The starting design is a 67-residue helical minibinder that lays its first and third helices against an RNA polymerase sigma factor from Planococcus.

Target sequence: MTTNQELRTIHMVKDKASFEAFYNKYEYFLFNIAYKLTGDKDQSEVLLTKVFKRIKEHPSDLFEASTKNPTFTLFELTVRVHKENCQSLYP

Starting design: MSRRERRRLLRQAARLALREEGASAEETEAMMRRLRALPPEASDQEVIMAVLDLLLEVQREKARRAN

Predicted starting complex, target first:
Amino acid sequence: MTTNQELRTIHMVKDKASFEAFYNKYEYFLFNIAYKLTGDKDQSEVLLTKVFKRIKEHPSDLFEASTKNPTFTLFELTVRVHKENCQSLYP
Amino acid sequence: MSRRERRRLLRQAARLALREEGASAEETEAMMRRLRALPPEASDQEVIMAVLDLLLEVQREKARRAN
Repeated sequence: MTTNQELRTIHMVKDKASFEAFYNKYEYFLFNIAYKLTGDKDQSEVLLTKVFKRIKEHPSDLFEASTKNPTFTLFELTVRVHKENCQSLYP
Repeated sequence: MSRRERRRLLRQAARLALREEGASAEETEAMMRRLRALPPEASDQEVIMAVLDLLLEVQREKARRAN
């Protein structure tokens, strides 16, 4: 329950204002992860765009597992999308 | 969920991520010792950054073997 604010923020990604609050809260953290993964500012922004698109499309996957840490869930998603990007470079 | 319980679940998820990335069981356990050694007051974000550093270490070793 100590992450209730983060969970409520994730649950509210359905509307524009809630999504902006979510984005502002996690942007710095997720960008640091993305930059460590890609080594490049532009690729990091591409990766984050895909991550946030995935969150918007499948928000229930991020927070209906109420026992999961939402910060770690966002990290896991970022790593997974990055791996998918690397695989798709050679279709 | 308590902070202690959340930290335990974080470490459990990290172990699975390290194995999925290709670390051996022995490598994974050594890395898990480093995560357990983090201060109990470390934030979830600090712990996750440490996990990322470990995953990148595994990835670098995998790339070295591929050369």

All structures and effects on binding described here are computed predictions, not measurements.

On binder helix 3, Ile48, Val51, Leu52 and Leu55 gather around target Phe75, in a hydrophobic patch that includes Phe29, Ile33, Leu37 and Phe72. Helix 1 covers target Phe72 with Leu10 and Ala13. At the edges, binder Asp44 hydrogen-bonds to target Asn69, while binder Glu21 and Asp53 pair with target Lys83 and Lys36, respectively.

The first mutant, D53N, puts a neutral amide in place of the acid paired with target Lys36. Predicted affinity is reduced. No reliable binding pose emerges, and since asparagine is nearly the same shape as aspartate, the lost charge is the likely cause.

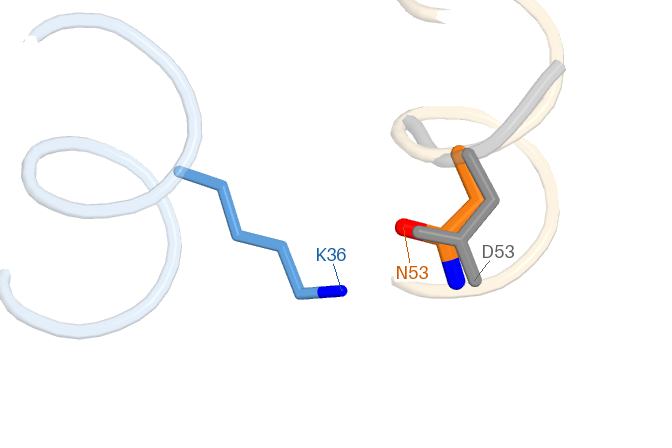
D53N near target Lys36, laid onto the earlier design's pose, with the old side chain gray, the new one orange and target residues blue. These views use one predicted model apiece and draw its polar contacts as dashes; the discussion ignores those that don't recur across predictions.

D53T replaces the same partner of target Lys36 with a short, branched alcohol. The substitution is predicted to be unfavorable for binding. The pose is again uncertain. Both neutral replacements point to the value of the salt bridge, and Asp53 stays.

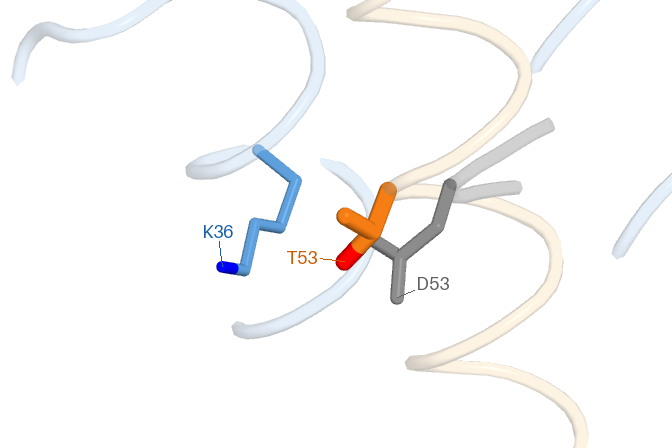
D53T beside target Lys36.

L56F enlarges a helix 3 leucine that only grazes target Lys36 and Leu37. Applied to the starting design, it disfavors modelled binding. The binder cannot be placed with confidence, so it is only a guess that a rigid ring fits this edge poorly.

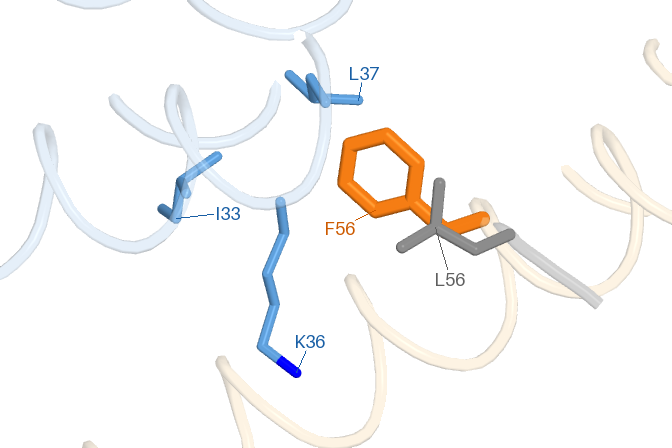
L56F laid onto the earlier design's pose, with target Ile33, Lys36 and Leu37.

M1A trims the binder's first residue, which sits in a loop and brushes target Met1 and Ser66. The expected result is an improvement in binding, and this mutant becomes the best design so far. Ala1 makes no lasting contact with the target, so the contacts do not explain the gain.

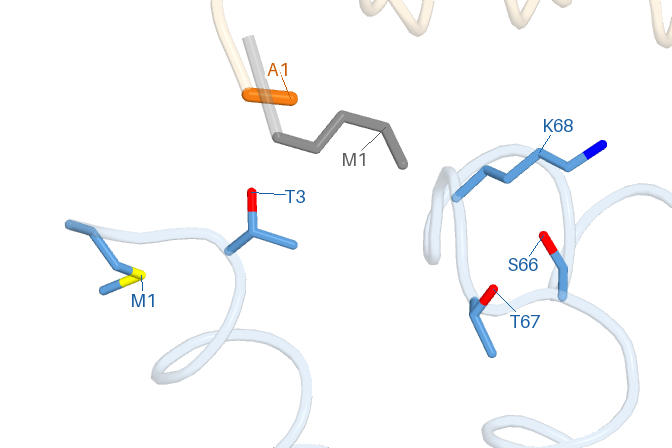
Binder M1A with target Met1, Thr3, Ser66, Thr67 and Lys68.

V51T swaps a methyl for a hydroxyl where helix 3 rests on target Phe75. Relative to the best design so far, it strengthens the predicted association and is kept. Thr51 still lies against Phe75. Threonine's valine-like shape probably preserves the fit, though why the hydroxyl helps is unclear.

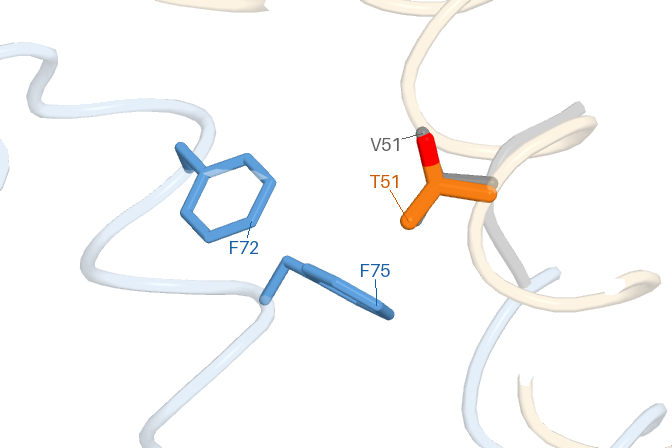
V51T with target Phe72 and Phe75.

The next mutant combines A1Y, at the free terminus, with L52F, at a helix 3 leucine nestled among target Ile33, Lys36, Leu37 and Phe75. Predicted affinity is sharply reduced. There is no dependable pose. Crowding at position 52 is a plausible cause, but the two substitutions are not tested apart.

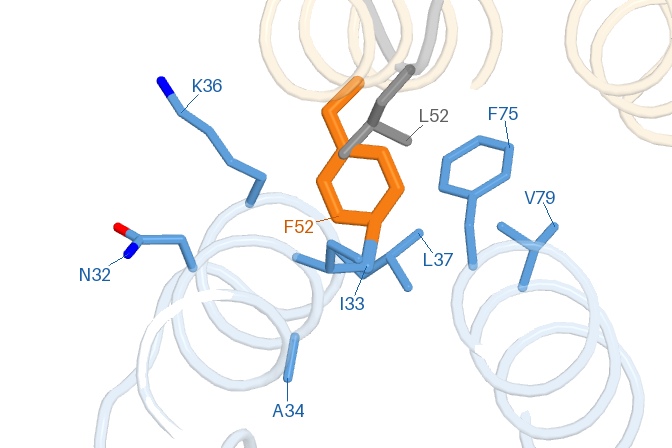
L52F among target residues including Ile33, Lys36, Leu37 and Phe75.

E21D shortens the helix 1 acid that forms a salt bridge with target Lys83. It is computed to be strongly unfavorable for binding. The complex no longer takes up a well-defined arrangement. As the charge is unchanged, the likely problem is reach, with aspartate one methylene too short.

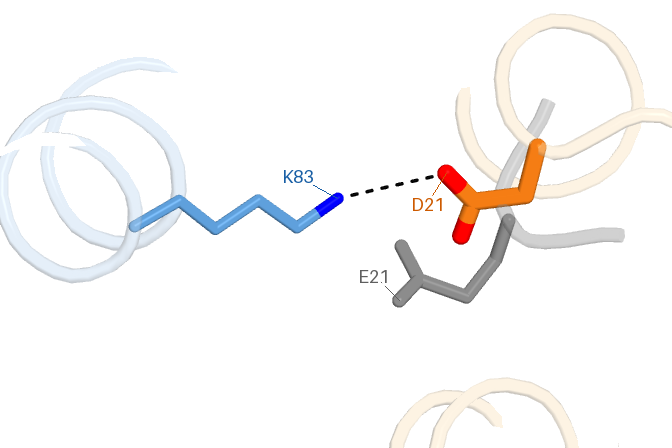
E21D beside target Lys83.

I48V takes one carbon from the helix 3 residue seated against target Phe29, Thr71, Phe72 and Phe75. Applied to the best design so far, it favors predicted binding and is carried forward. Val48 keeps the same neighbors, and binder Asp44 now presses against target Thr71. The smaller side chain may let this end of the helix settle closer.

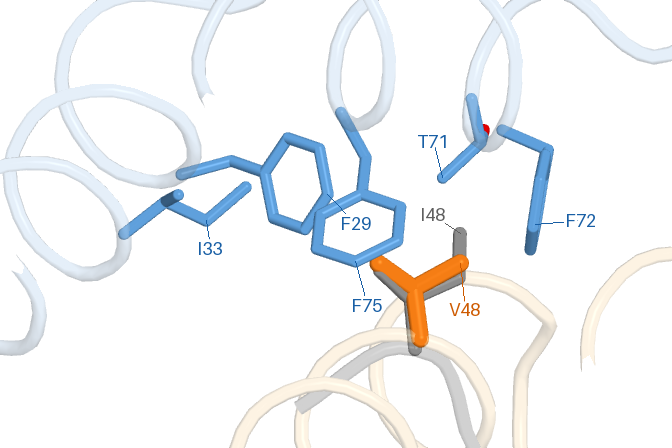
I48V with target Phe29, Ile33, Thr71, Phe72 and Phe75.

A17F and E20R come together on helix 1, where Ala17 just reaches target Phe72 and Glu20 has no regular partner on the target. With both in place, the modelled result is an improvement in binding, and both are kept. Phe17 lies against target Phe72, Phe75, Glu76 and Val79, and Arg20 forms a salt bridge with Glu76. Elsewhere, binder Leu10 gains packing against target Asn69 and binder Ala14 against Phe72, while binder Leu55 shifts from Phe75 to Val79. Wider hydrophobic coverage and the new charge pair could each contribute, and this mutant alone cannot separate them.

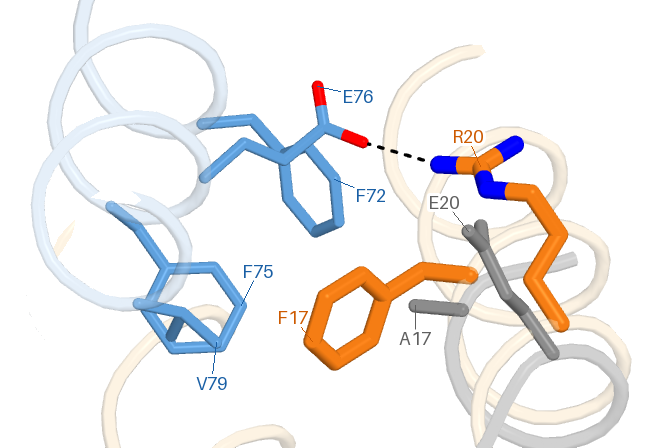
A17F and E20R with target Phe72, Phe75, Glu76 and Val79.

A13M lengthens a helix 1 residue that sits on target Phe72. It does not appreciably alter the predicted association, so Ala13 stays. Met13 reaches target Asn69 as well as Phe72, which suggests there is room here but little reward for filling it.

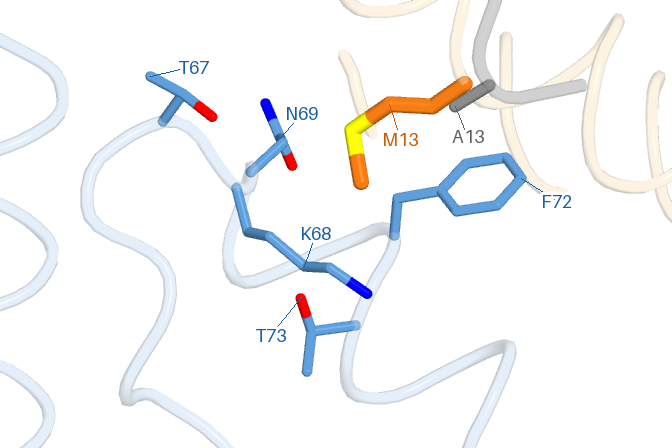
A13M with target residues including Asn69, Phe72 and Thr73.

A14F puts a ring on the neighboring alanine, which also touches target Phe72. Computed affinity falls steeply. Phe14 contacts both Phe72 and Phe75, but helix 3 loses packing: binder Val48 parts from target Phe72, Thr51 from Phe75, and Leu52 from Leu37. The ring appears to act as a wedge, making its own contacts at the expense of the central ones.

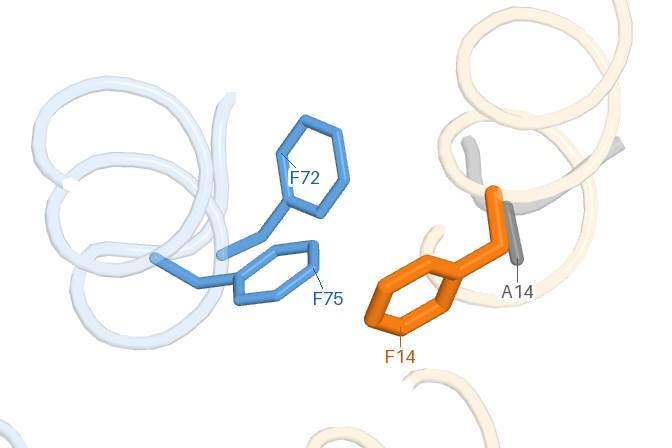
A14F with target Phe72 and Phe75.

L56M tries a flexible chain at the helix 3 leucine that skims target Lys36 and Leu37. It is predicted to be about neutral for binding and is not adopted. Met56 touches the same residues just as lightly. This edge seems to accept a pliable side chain more readily than the phenylalanine tried earlier.

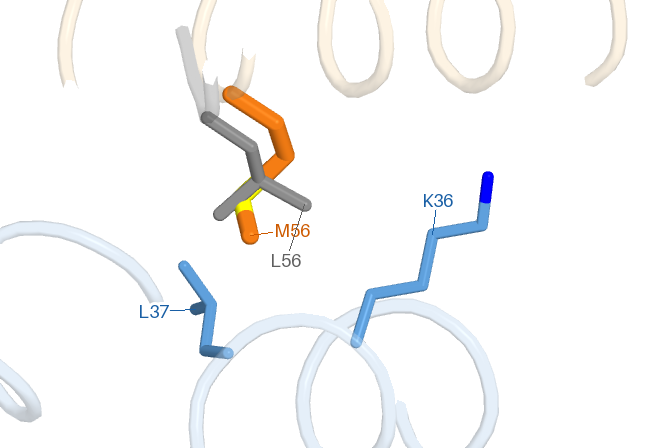
L56M beside target Lys36 and Leu37.

R6Q and E21W change opposite ends of helix 1, where Arg6 by now only brushes target Asn69 and Glu21 pairs with target Lys83. Applied to the best design so far, they disfavor modelled binding. Gln6 has no stable target contact, and Trp21 leans on Val79 and Lys83 in place of the salt bridge. Binder Val48, Thr51 and Leu52 lose their packing against target Thr71, Phe75 and Leu37, respectively. Losing the charge pair would fit the E21D result, though the bulk of tryptophan or the R6Q substitution may share the blame.

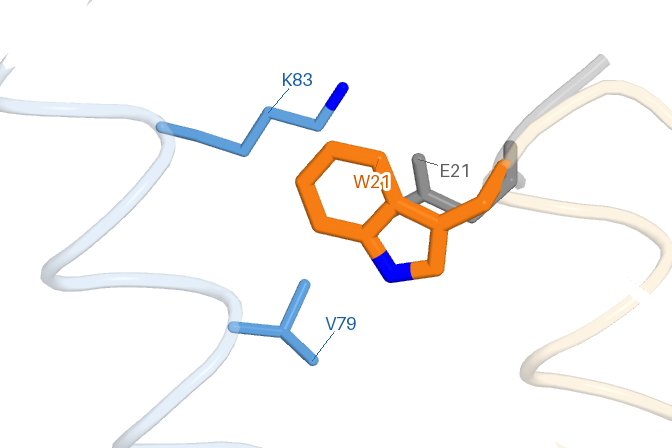
E21W with target Val79 and Lys83.

T28V alters a helix 2 residue that makes no consistent contact with the target. Were the binder to take it on, the expected result would be essentially no change in binding, and Thr28 stays. Val28 is also clear of the target, which probably explains the indifference.

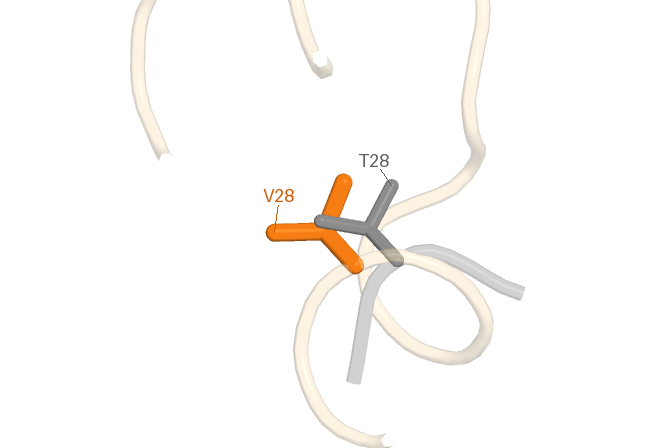
T28V, with no target residue close enough to be drawn.

R20D reverses the charge of the helix 1 residue paired with target Glu76. Relative to the best design so far, it leaves the predicted association about the same, and Arg20 is retained. Asp20 finds no steady partner on the target, so the salt bridge appears dispensable. By inference, Phe17 supplies most of the earlier joint gain.

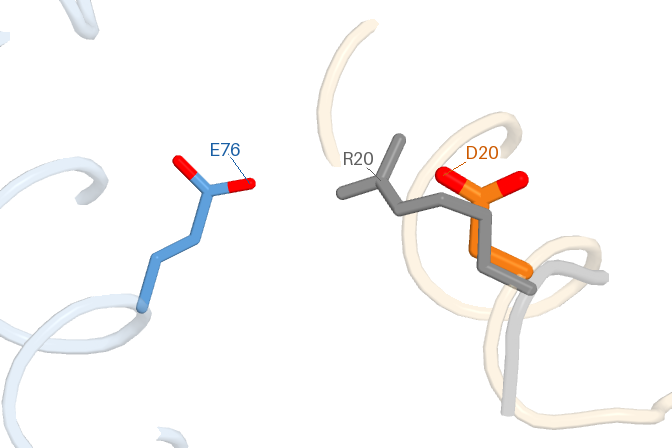
R20D near target Glu76.

L10M and V48F alter a helix 1 leucine lying on target Asn69 and Phe72, and the helix 3 valine among target Phe29, Thr71, Phe72 and Phe75. Predicted affinity is greatly reduced. No trustworthy pose remains. Since valine is preferred to isoleucine at position 48, phenylalanine probably overfills the site, though an effect of Met10 cannot be excluded.

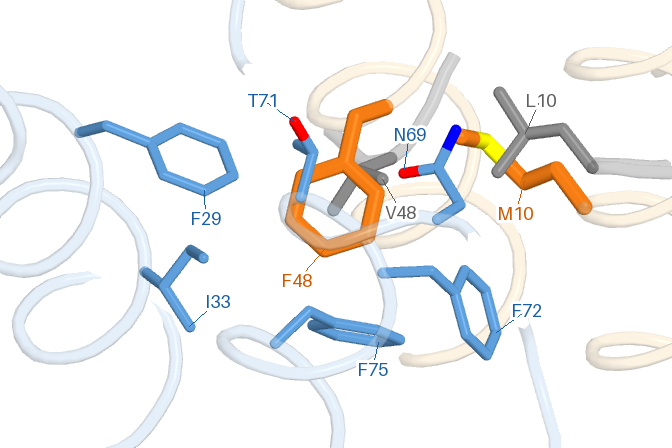
V48F and L10M laid onto the earlier design's pose, with target Phe29, Ile33, Asn69, Thr71, Phe72 and Phe75.

F17M replaces the helix 1 ring that covers target Phe72, Phe75, Glu76 and Val79. It is roughly neutral for computed binding, and Phe17 stays. Met17 reaches the same residues, although binder Ala14 loses its packing against Phe72. The position seems to need hydrophobic bulk more than aromaticity.

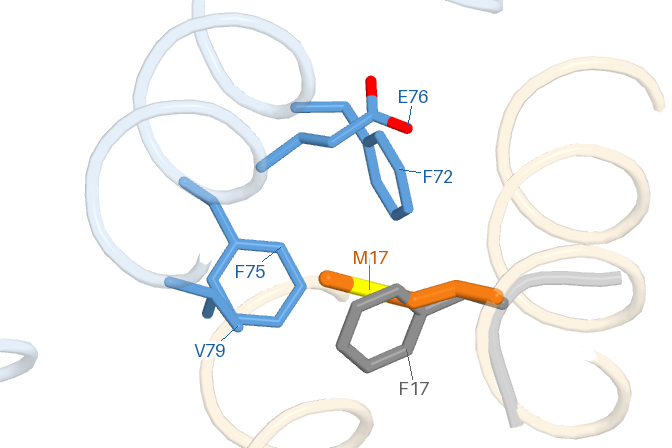
F17M with target Phe72, Phe75, Glu76 and Val79.

The best design overall carries M1A, A17F, E20R, I48V and V51T. It is predicted to bind far better than the starting design, and its interface is modelled with confidence.

Final design: ASRRERRRLLRQAARLFLRREGASAEETEAMMRRLRALPPEASDQEVVMATLDLLLEVQREKARRAN

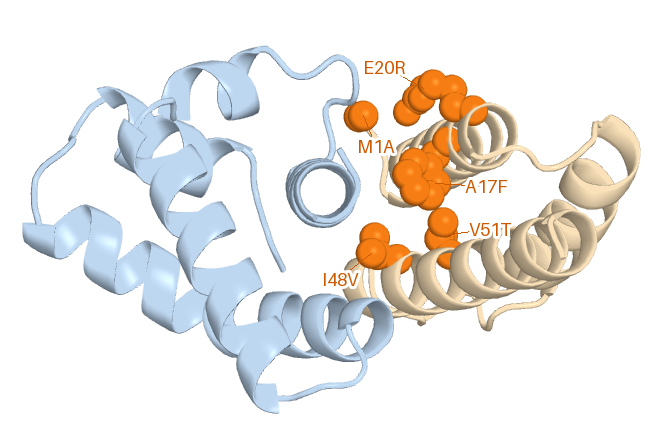
The whole final complex, with the target pale blue, the binder pale orange and the side chains that differ from the start as orange spheres.

The predictions favor a binder that covers target Phe72 and Phe75 and their hydrophobic neighbors with closely sized side chains. On binder helix 3, that means a compact valine at 48, threonine at 51 and leucine at 52. On helix 1, it means a large hydrophobic residue at 17, either phenylalanine or methionine, and a small one at 14. At the edges, they favor Glu21 reaching target Lys83 and Asp53 facing target Lys36, while binder positions 13, 20 and 28 show some latitude. They argue against shortening the acid at 21, neutralizing the one at 53, and placing phenylalanine at 14 or 56. The same caution probably applies to phenylalanine at 48 and 52, where the evidence comes only from paired substitutions.